# Designing a nanobody against an inorganic pyrophosphatase

Target, inorganic pyrophosphatase from an unclassified Butyrivibrio: MRKEHRDPDYSDIIGKLVNCKMDRPLGSTHPRFPQMVYPVNYGYVEGIFAGDGAEQDIYLLGINEPVEEYFGRVVAVYHRLNDNEDKWIVVPDGYEITEKEILDQISFQERFFEGELYM

Starting nanobody: QVQLAETGGGLVQPGGARTLSCAASESIPFPFAMGWYRQAPGKPRELVAEIMINGFTQYGDSLKGRFTISRDNAANTVNLQMNNLAPEDTALYYCNATDEKRRRDFDYWGQGTQVTVSS

Structure prediction before any mutation:
């Protein structure tokens, strides 16, 4: 019954090279809630804005150390159904990653939301 | 439209118990944290308890373990069980929800519910 919902089209996004800034690098804690540890690099694409005027959120996967900035390729979009938010999945250019690997790595946060991964 | 709806306040005898409840509207679909603050006349607002979406809790030091916070993520509600109430617990109790959109914290506050412990 996918035709009753307008499926999002991420063809203009997936494959894009973007410059990412991590305000929540791997191993960091949330500025207000120190028990919340980020197991992956989490940040945004500077200059690309969501509908509320904030920069577009990303997970940087495939880098197993904290980084402040990274130029990488968007390989997937996680679309949250509950609050209608997108999270872009960015990896090093040429890095191969499976749907399962993506979902496992973002589950620390995304397990509390219903969502669909688009690759 | 009301974003946080508090219930459960009122007049209580010393040594008594009360449960406060707060429901978040669908405009805050999955708050990152929910909790309770209180303010007595002439005093600053202070943390009573907060609970993160992942179940971690934090309590204000003045409460000496008498209060227990719990959360129902599916119902988007938070409850505060208050036991062994004393006149010092008389205050306006505010529900707080913290939403994290685009890695920025947005706090939402209820109108407050009065708990009055007879002296």
């Amino acid at each position: 019954m996918r035709k009753e919902h307008r499926d999002p089209d991420y063809s203009d996004i997936i494959g894009k090279l973007v410059n990412c800034k991590m305000d929540r690098p791997l191993g960091s804690t949330h500025p207000r809630f120190p028990q919340m540890v980020y197991p992956v690099n989490y940040g945004y694409v500077e200059g690309i804005f969501a509908g509320d005027g904030a920069e577009q959120d990303i997970y940087l996967l495939g880098i197993n150390e904290p980084v402040e900035e990274y130029f990488g390729r968007v390989v997937a979009v996680y679309h949250r159904l509950n609050d209608n938010e997108d999270k872009w999945i960015v990896v090093p250019d040429g890095y191969e990653i499976t749907e399962k690997e993506i979902l496992d790595q973002i589950s620390f946060q995304e397990r509390f939301f219903e969502g669909e991964l688009y690759m | 439209q009301v974003q946080l709806a508090e219930t459960g306040g009122g007049l209580v005898q010393p040594g008594g118990a009360r449960t406060l409840s707060c429901a978040a509207s669908e405009s805050i679909p999955f708050p990152f944290a929910m909790g309770w603050y209180r303010q007595a006349p002439g005093k600053p607002r202070e943390l009573v308890a907060e609970i993160m979406i992942n179940g971690f809790t934090q309590y204000g030091d003045s409460l000496k373990g008498r209060f227990t916070i719990s959360r129902d993520n599916a119902a988007n509600t938070v409850n505060l069980q208050m036991n062994n109430l004393a006149p010092e617990d008389t205050a306006l109790y505010y529900c707080n929800a913290t939403d994290e959109k685009r890695r920025r914290d947005f706090d939402y506050w209820g109108q407050g519910t009065q708990v009055t412990v007879s002296s």

The site lies mostly on target loops. It includes an acidic patch (Asp23, Asp52, Asp57, Glu85), a stretch from His30 to Met36, and the aromatic pair Phe112 and Phe113. Numbering is sequential along each chain rather than by an antibody scheme.

All structures and outcomes here are computed, not measured. Each variant is made from, and compared with, the best design so far, called the template.

## CDR3 and the acidic patch

Problem: Would you expect histidine in place of binder Arg102 to destabilise the complex?

Solution: No, it is likely stabilised, and the change is kept. Arginine's salt bridge to target Glu85 gives way to a hydrogen bond with Asp52, while packing on Ala54 and Asp57 persists. The compact ring may fit better here.

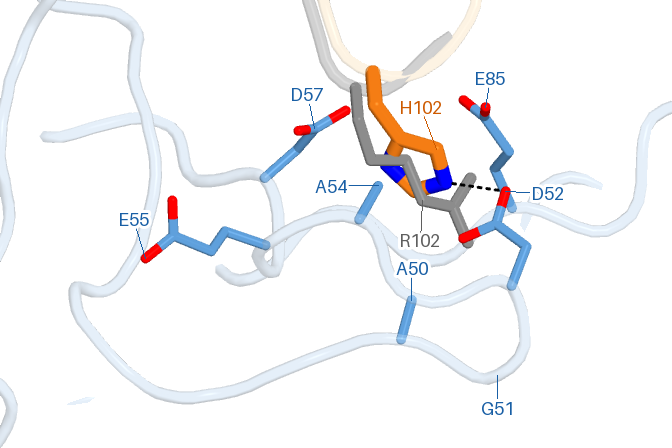
Histidine (orange) in place of Arg102 (gray), with target residues in blue, including Asp52, Asp57 and Glu85. Only one of the repeated predictions is pictured each time, with dashes for its possible hydrogen bonds; some don't hold up in repeat predictions, and the text doesn't count them.

Problem: With histidine in place of binder Arg103, how does binding compare with the template's?

Solution: It is predicted to be worse. Arginine forms salt bridges with target Asp23 and Asp57 and hydrogen-bonds to the Gly43 backbone. Histidine, shorter and mostly neutral, merely rests against Ala54 and Glu55.

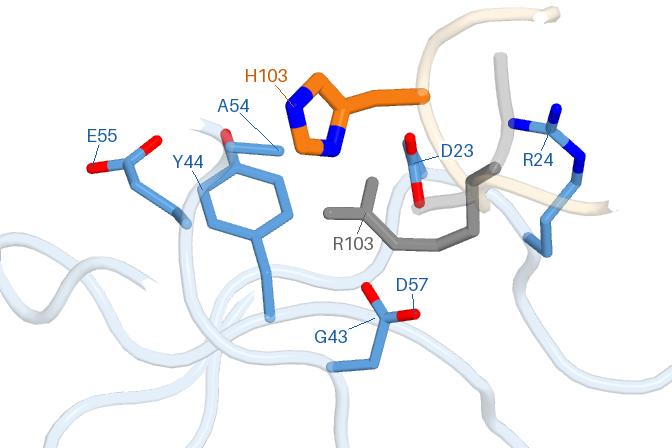
Histidine in place of Arg103, near target Asp23, Glu55 and Asp57.

## Across the three loops

Problem: Is valine in place of binder Gln58 likely to harm binding?

Solution: Yes, harm is likely. Glutamine only grazes target Gln35, and valine makes no lasting contact. The cost may be indirect, since binder Glu100 loses its hydrogen bond to target His30 and some packing elsewhere disappears.

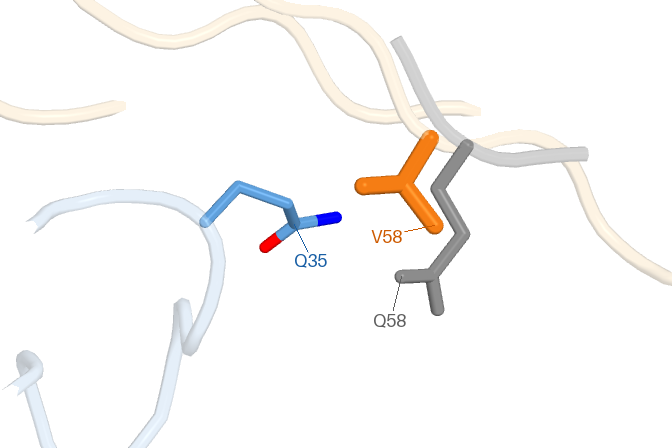
Valine in place of Gln58, near target Gln35.

Problem: How do asparagine in place of binder Phe30 and valine in place of Ile53 alter the interaction?

Solution: It is predicted to weaken. Position 30 keeps target Phe113 but loses Asn82, while position 53 adds Phe113 to its Phe112 contact. Binder Asp99 also nears target Glu85, which may repel it. Neither change can be blamed alone.

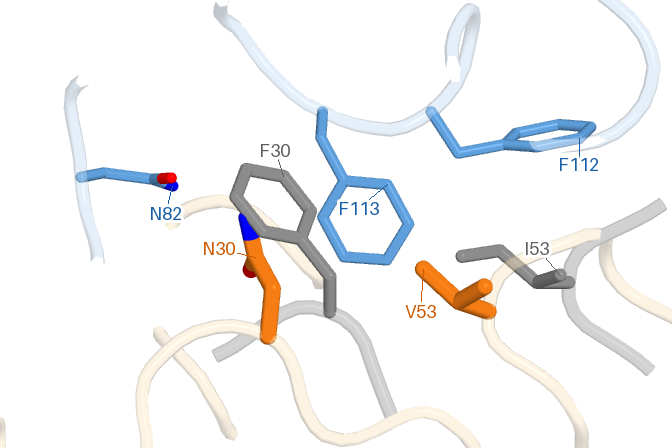
Asparagine at 30 and valine at 53, near target Asn82, Phe112 and Phe113.

Problem: Should you expect proline in place of binder Phe32, with asparagine in place of Asp107, to boost binding?

Solution: No, expect a steep decline, with no reliable pose. The changes remove a ring lying against target His30, Phe33 and Met36, and a charge paired with Arg32. Either loss could matter.

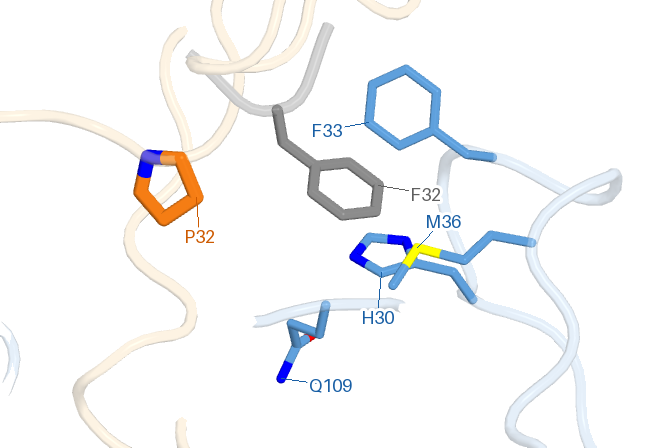
Proline in place of Phe32, near target His30, Phe33 and Met36.

Problem: Would you expect lysine in place of binder His102 to destabilise the complex?

Solution: Yes, likely severely, and no convincing pose emerges. Histidine's hydrogen bond to target Asp52 is given up for a flexible, positive side chain. Charge alone apparently does not satisfy this acidic patch.

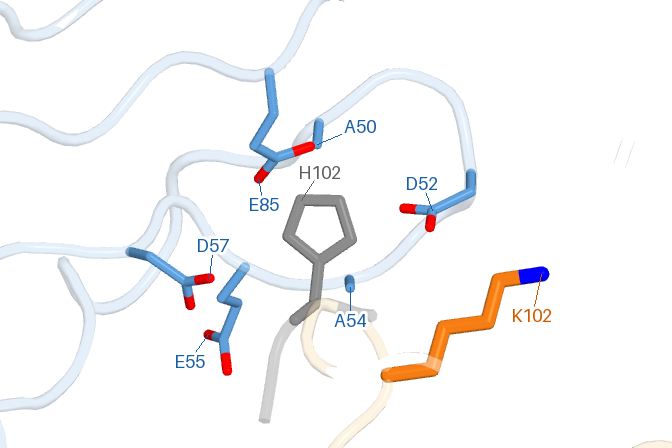
Lysine in place of His102, near target Asp52, Asp57 and Glu85.

Problem: With aspartate in place of binder Asn54 and tyrosine in place of Arg103, how does binding compare?

Solution: It is predicted to be worse. Position 54 still touches target Phe112, but tyrosine trades arginine's salt bridges for a hydrogen bond to Glu55. Binder Glu100 also loses its salt bridge to target Arg24. The lost charge pairs are a plausible cause, though untested separately.

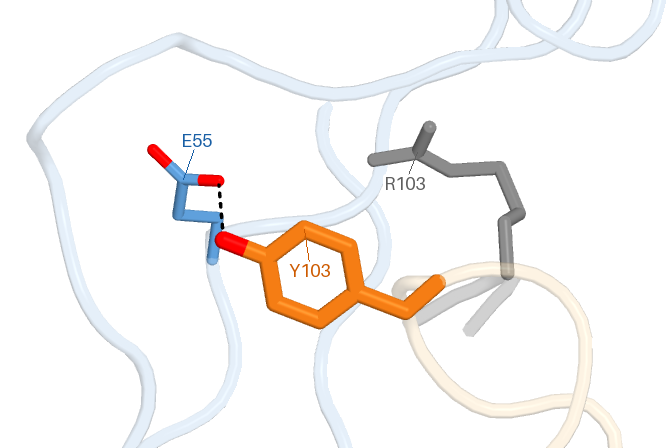
Tyrosine in place of Arg103 beside target Glu55, with the old binder laid onto the new pose.

## CDR2 and the target's aromatic residues

Problem: Is isoleucine in place of binder Ala33, with leucine in place of Phe56, likely to harm binding?

Solution: No, the pair is likely beneficial, and both are kept. Position 33 now packs on target Arg32 as well as Phe33, and position 56 extends from Gln35 to Phe33 and Met36. Together they seem to enclose target Phe33 better, although binder Phe32 withdraws from it.

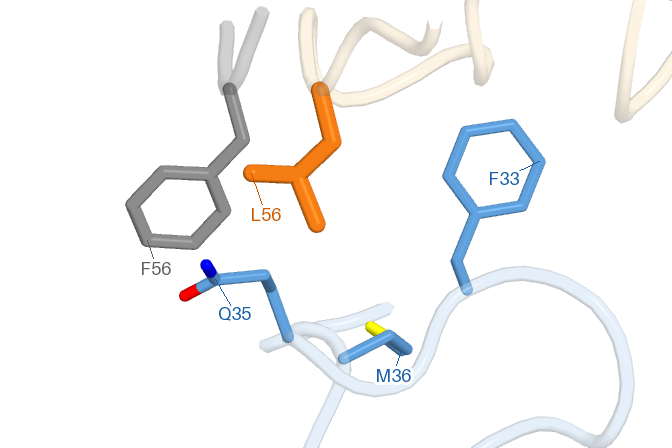
Leucine in place of Phe56, near target Phe33, Gln35 and Met36.

Problem: How do valine in place of binder Pro29 and isoleucine in place of Leu56 alter the interaction?

Solution: It is predicted to weaken greatly, leaving no dependable pose. Proline touches target Asp83 and may stiffen CDR1, while isoleucine branches earlier than leucine and may fit poorly against target Phe33. Either could be responsible.

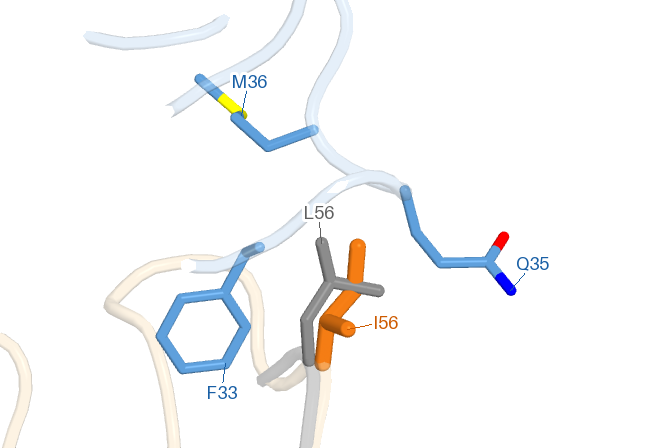
Isoleucine in place of Leu56 near target Phe33 and Met36, with the variant laid onto the earlier pose.

Problem: On this template, should you expect valine in place of binder Gln58 to boost binding?

Solution: Yes, a boost is likely, and valine is kept. Glutamine's hydrogen bond to the target Arg32 backbone goes, but packing on Phe33 remains. This nonpolar contact, absent in the earlier attempt, may explain why the same change now helps.

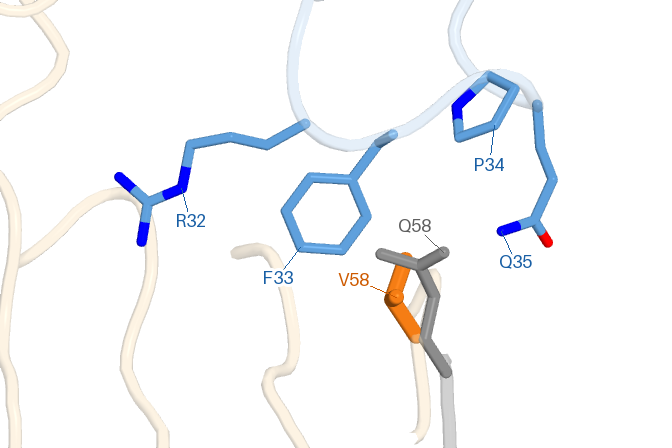
Valine in place of Gln58, near target Arg32 and Phe33.

Problem: Would you expect asparagine in place of binder Met52 to destabilise the complex?

Solution: Yes, a large loss is predicted, without a reliable pose. Methionine nestles against target His30, Phe33 and Met36, a surface that a short, polar amide probably cannot fill.

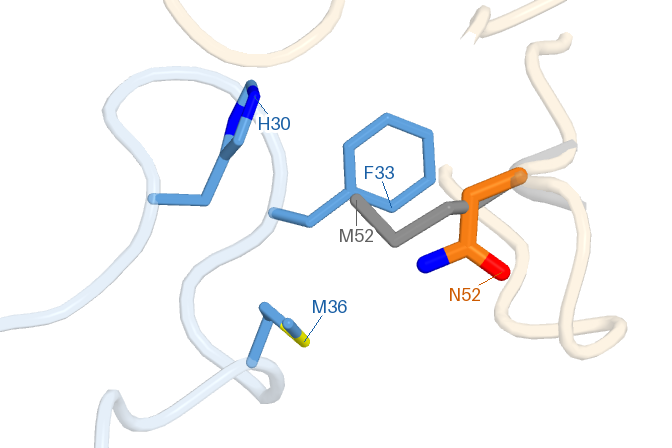
Asparagine in place of Met52 near target His30, Phe33 and Met36, with the variant laid onto the earlier pose.

Problem: With glycine in place of binder Asn54, how does binding compare?

Solution: It is predicted to be far worse. Packing on target Phe112 nearly vanishes, and binder Met52 loses target His30. Glycine may also loosen the loop.

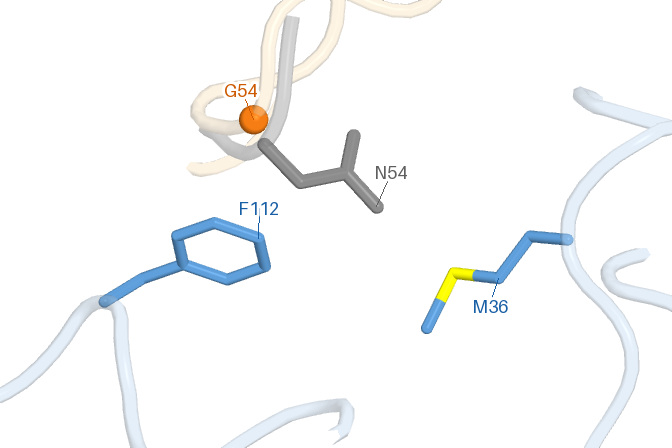
Glycine in place of Asn54, near target Met36 and Phe112.

Problem: Is proline in place of binder Ile53 likely to harm binding?

Solution: Yes, likely badly, and no credible pose is found. Isoleucine covers target Phe112 and Phe113. Proline has less reach and may distort the CDR2 backbone.

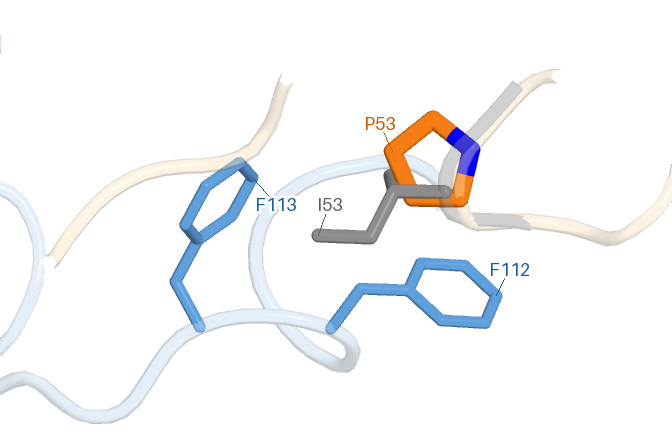
Proline in place of Ile53 near target Phe112 and Phe113, with the variant laid onto the earlier pose.

## CDR1 and CDR3 at the interface

Problem: How do serine in place of binder Phe30 and glycine in place of Arg103 alter the interaction?

Solution: It is predicted to strengthen, and both are kept. Serine retains target Phe113 but loses Asn82. In this template Arg103 has already lost its steady contacts, so glycine sacrifices little. Binder Glu100 regains its salt bridge with target Arg24, a possible benefit that neither change can claim alone.

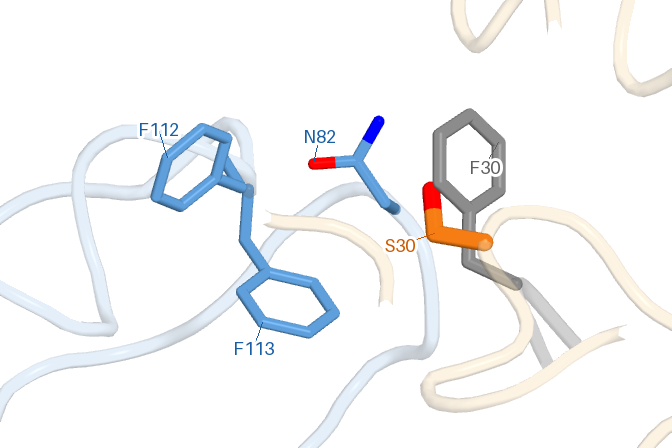
Serine in place of Phe30, near target Asn82 and Phe113.

Problem: Should you expect tyrosine in place of binder Phe32 to boost binding?

Solution: No, expect little change, so phenylalanine stays. Both rings pack on target Gln109. Tyrosine adds a hydrogen bond there, which perhaps only repays the cost of shedding water.

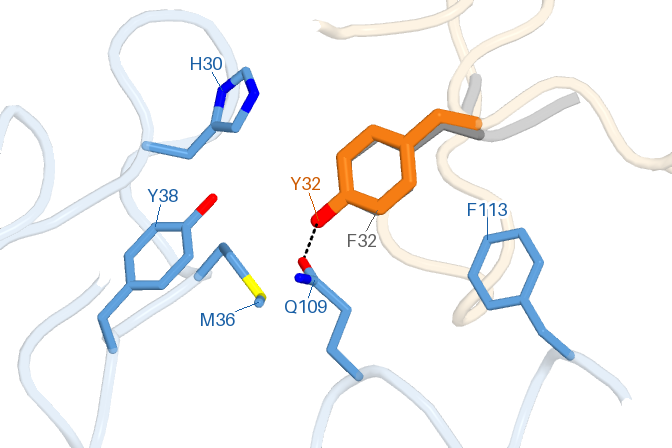
Tyrosine in place of Phe32, near target Gln109.

Problem: Would you expect valine in place of binder Ile33 to destabilise the complex?

Solution: Yes, it likely does. Valine still touches target Arg32 and Phe33, but binder Leu56 no longer packs on Phe33, nor Glu100 on target His30. Isoleucine's extra carbon may keep this cluster snug.

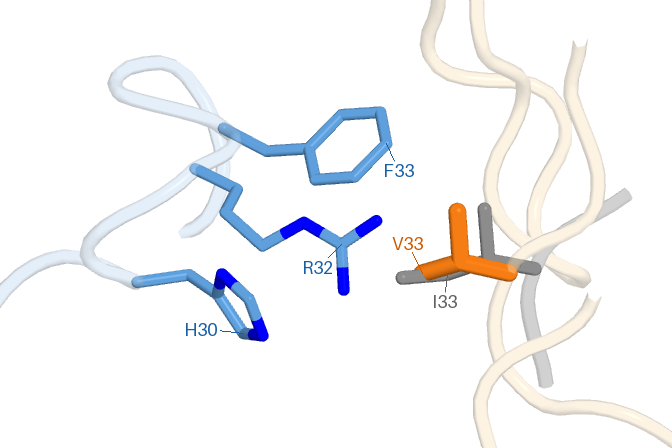
Valine in place of Ile33, near target Arg32 and Phe33.

Problem: With threonine in place of binder His102, how does binding compare?

Solution: It is predicted to be comparable, and histidine stays. By now histidine hydrogen-bonds to target Asp23, Asp57 and the Gly43 backbone, whereas threonine packs on Arg32. New hydrogen bonds from binder Tyr37 to target Arg32, and from Glu100 to target Tyr42, may compensate.

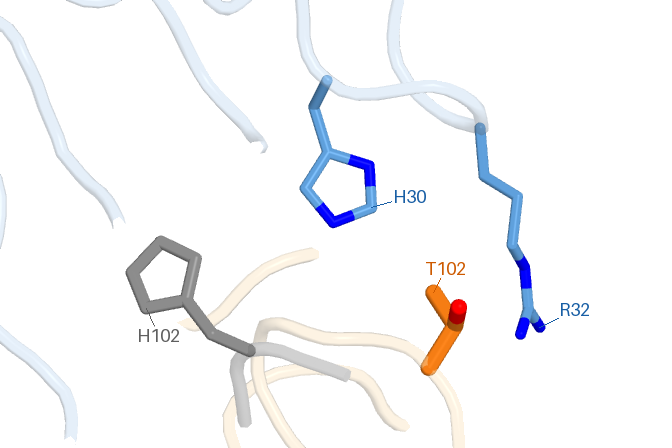
Threonine in place of His102 near target His30 and Arg32, with the old binder laid onto the new pose.

Problem: Are glycines in place of binder Pro29 and Ser30 likely to harm binding?

Solution: Yes, harm is likely. Packing on target Asn82 and Asp83 gives way to a backbone hydrogen bond with Asn82, and contact with Phe113 fades. Adjacent glycines may also leave CDR1 too flexible.

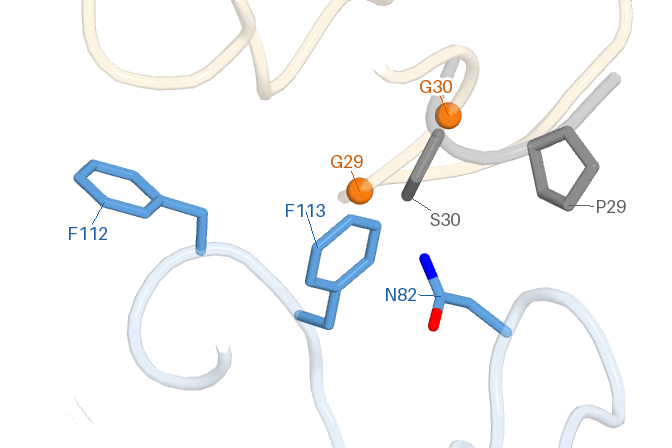
Glycines at 29 and 30 near target Asn82 and Phe113, with the old binder laid onto the new pose.

## What the target wants

The best design carries Ser30, Ile33, Leu56, Val58, His102 and Gly103. It is predicted to bind far better than the start, in a confidently modelled pose.

Final nanobody: QVQLAETGGGLVQPGGARTLSCAASESIPSPFIMGWYRQAPGKPRELVAEIMINGLTVYGDSLKGRFTISRDNAANTVNLQMNNLAPEDTALYYCNATDEKHGRDFDYWGQGTQVTVSS

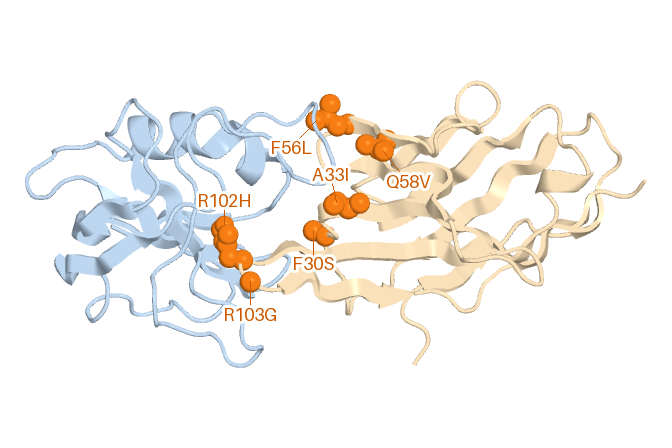
The final complex, with the target pale blue, the binder pale orange and the changed side chains as orange spheres.

The predictions favor nonpolar side chains around target Phe33, supplied by binder Ile33, Met52, Leu56 and Val58. They also favor keeping binder Ile53 and Asn54 against target Phe112, Pro29 against Asn82 and Asp83, and an aromatic ring at binder position 32.

Charged partners complete the modelled interface: binder Glu50 and Asp105 pair with target Arg32, Glu100 with Arg24, and Lys101 with Glu85, though none is changed here. Binder position 102 accepts the compact, polar histidine or threonine, while arginine at 103 seems valuable only while it reaches the acidic patch.

The predictions argue against asparagine at binder position 52, proline at 53, glycine at 54, lysine at 102, valine at 33 and paired glycines at 29 and 30. As Val58 shows, a change is best judged alongside its current neighbours.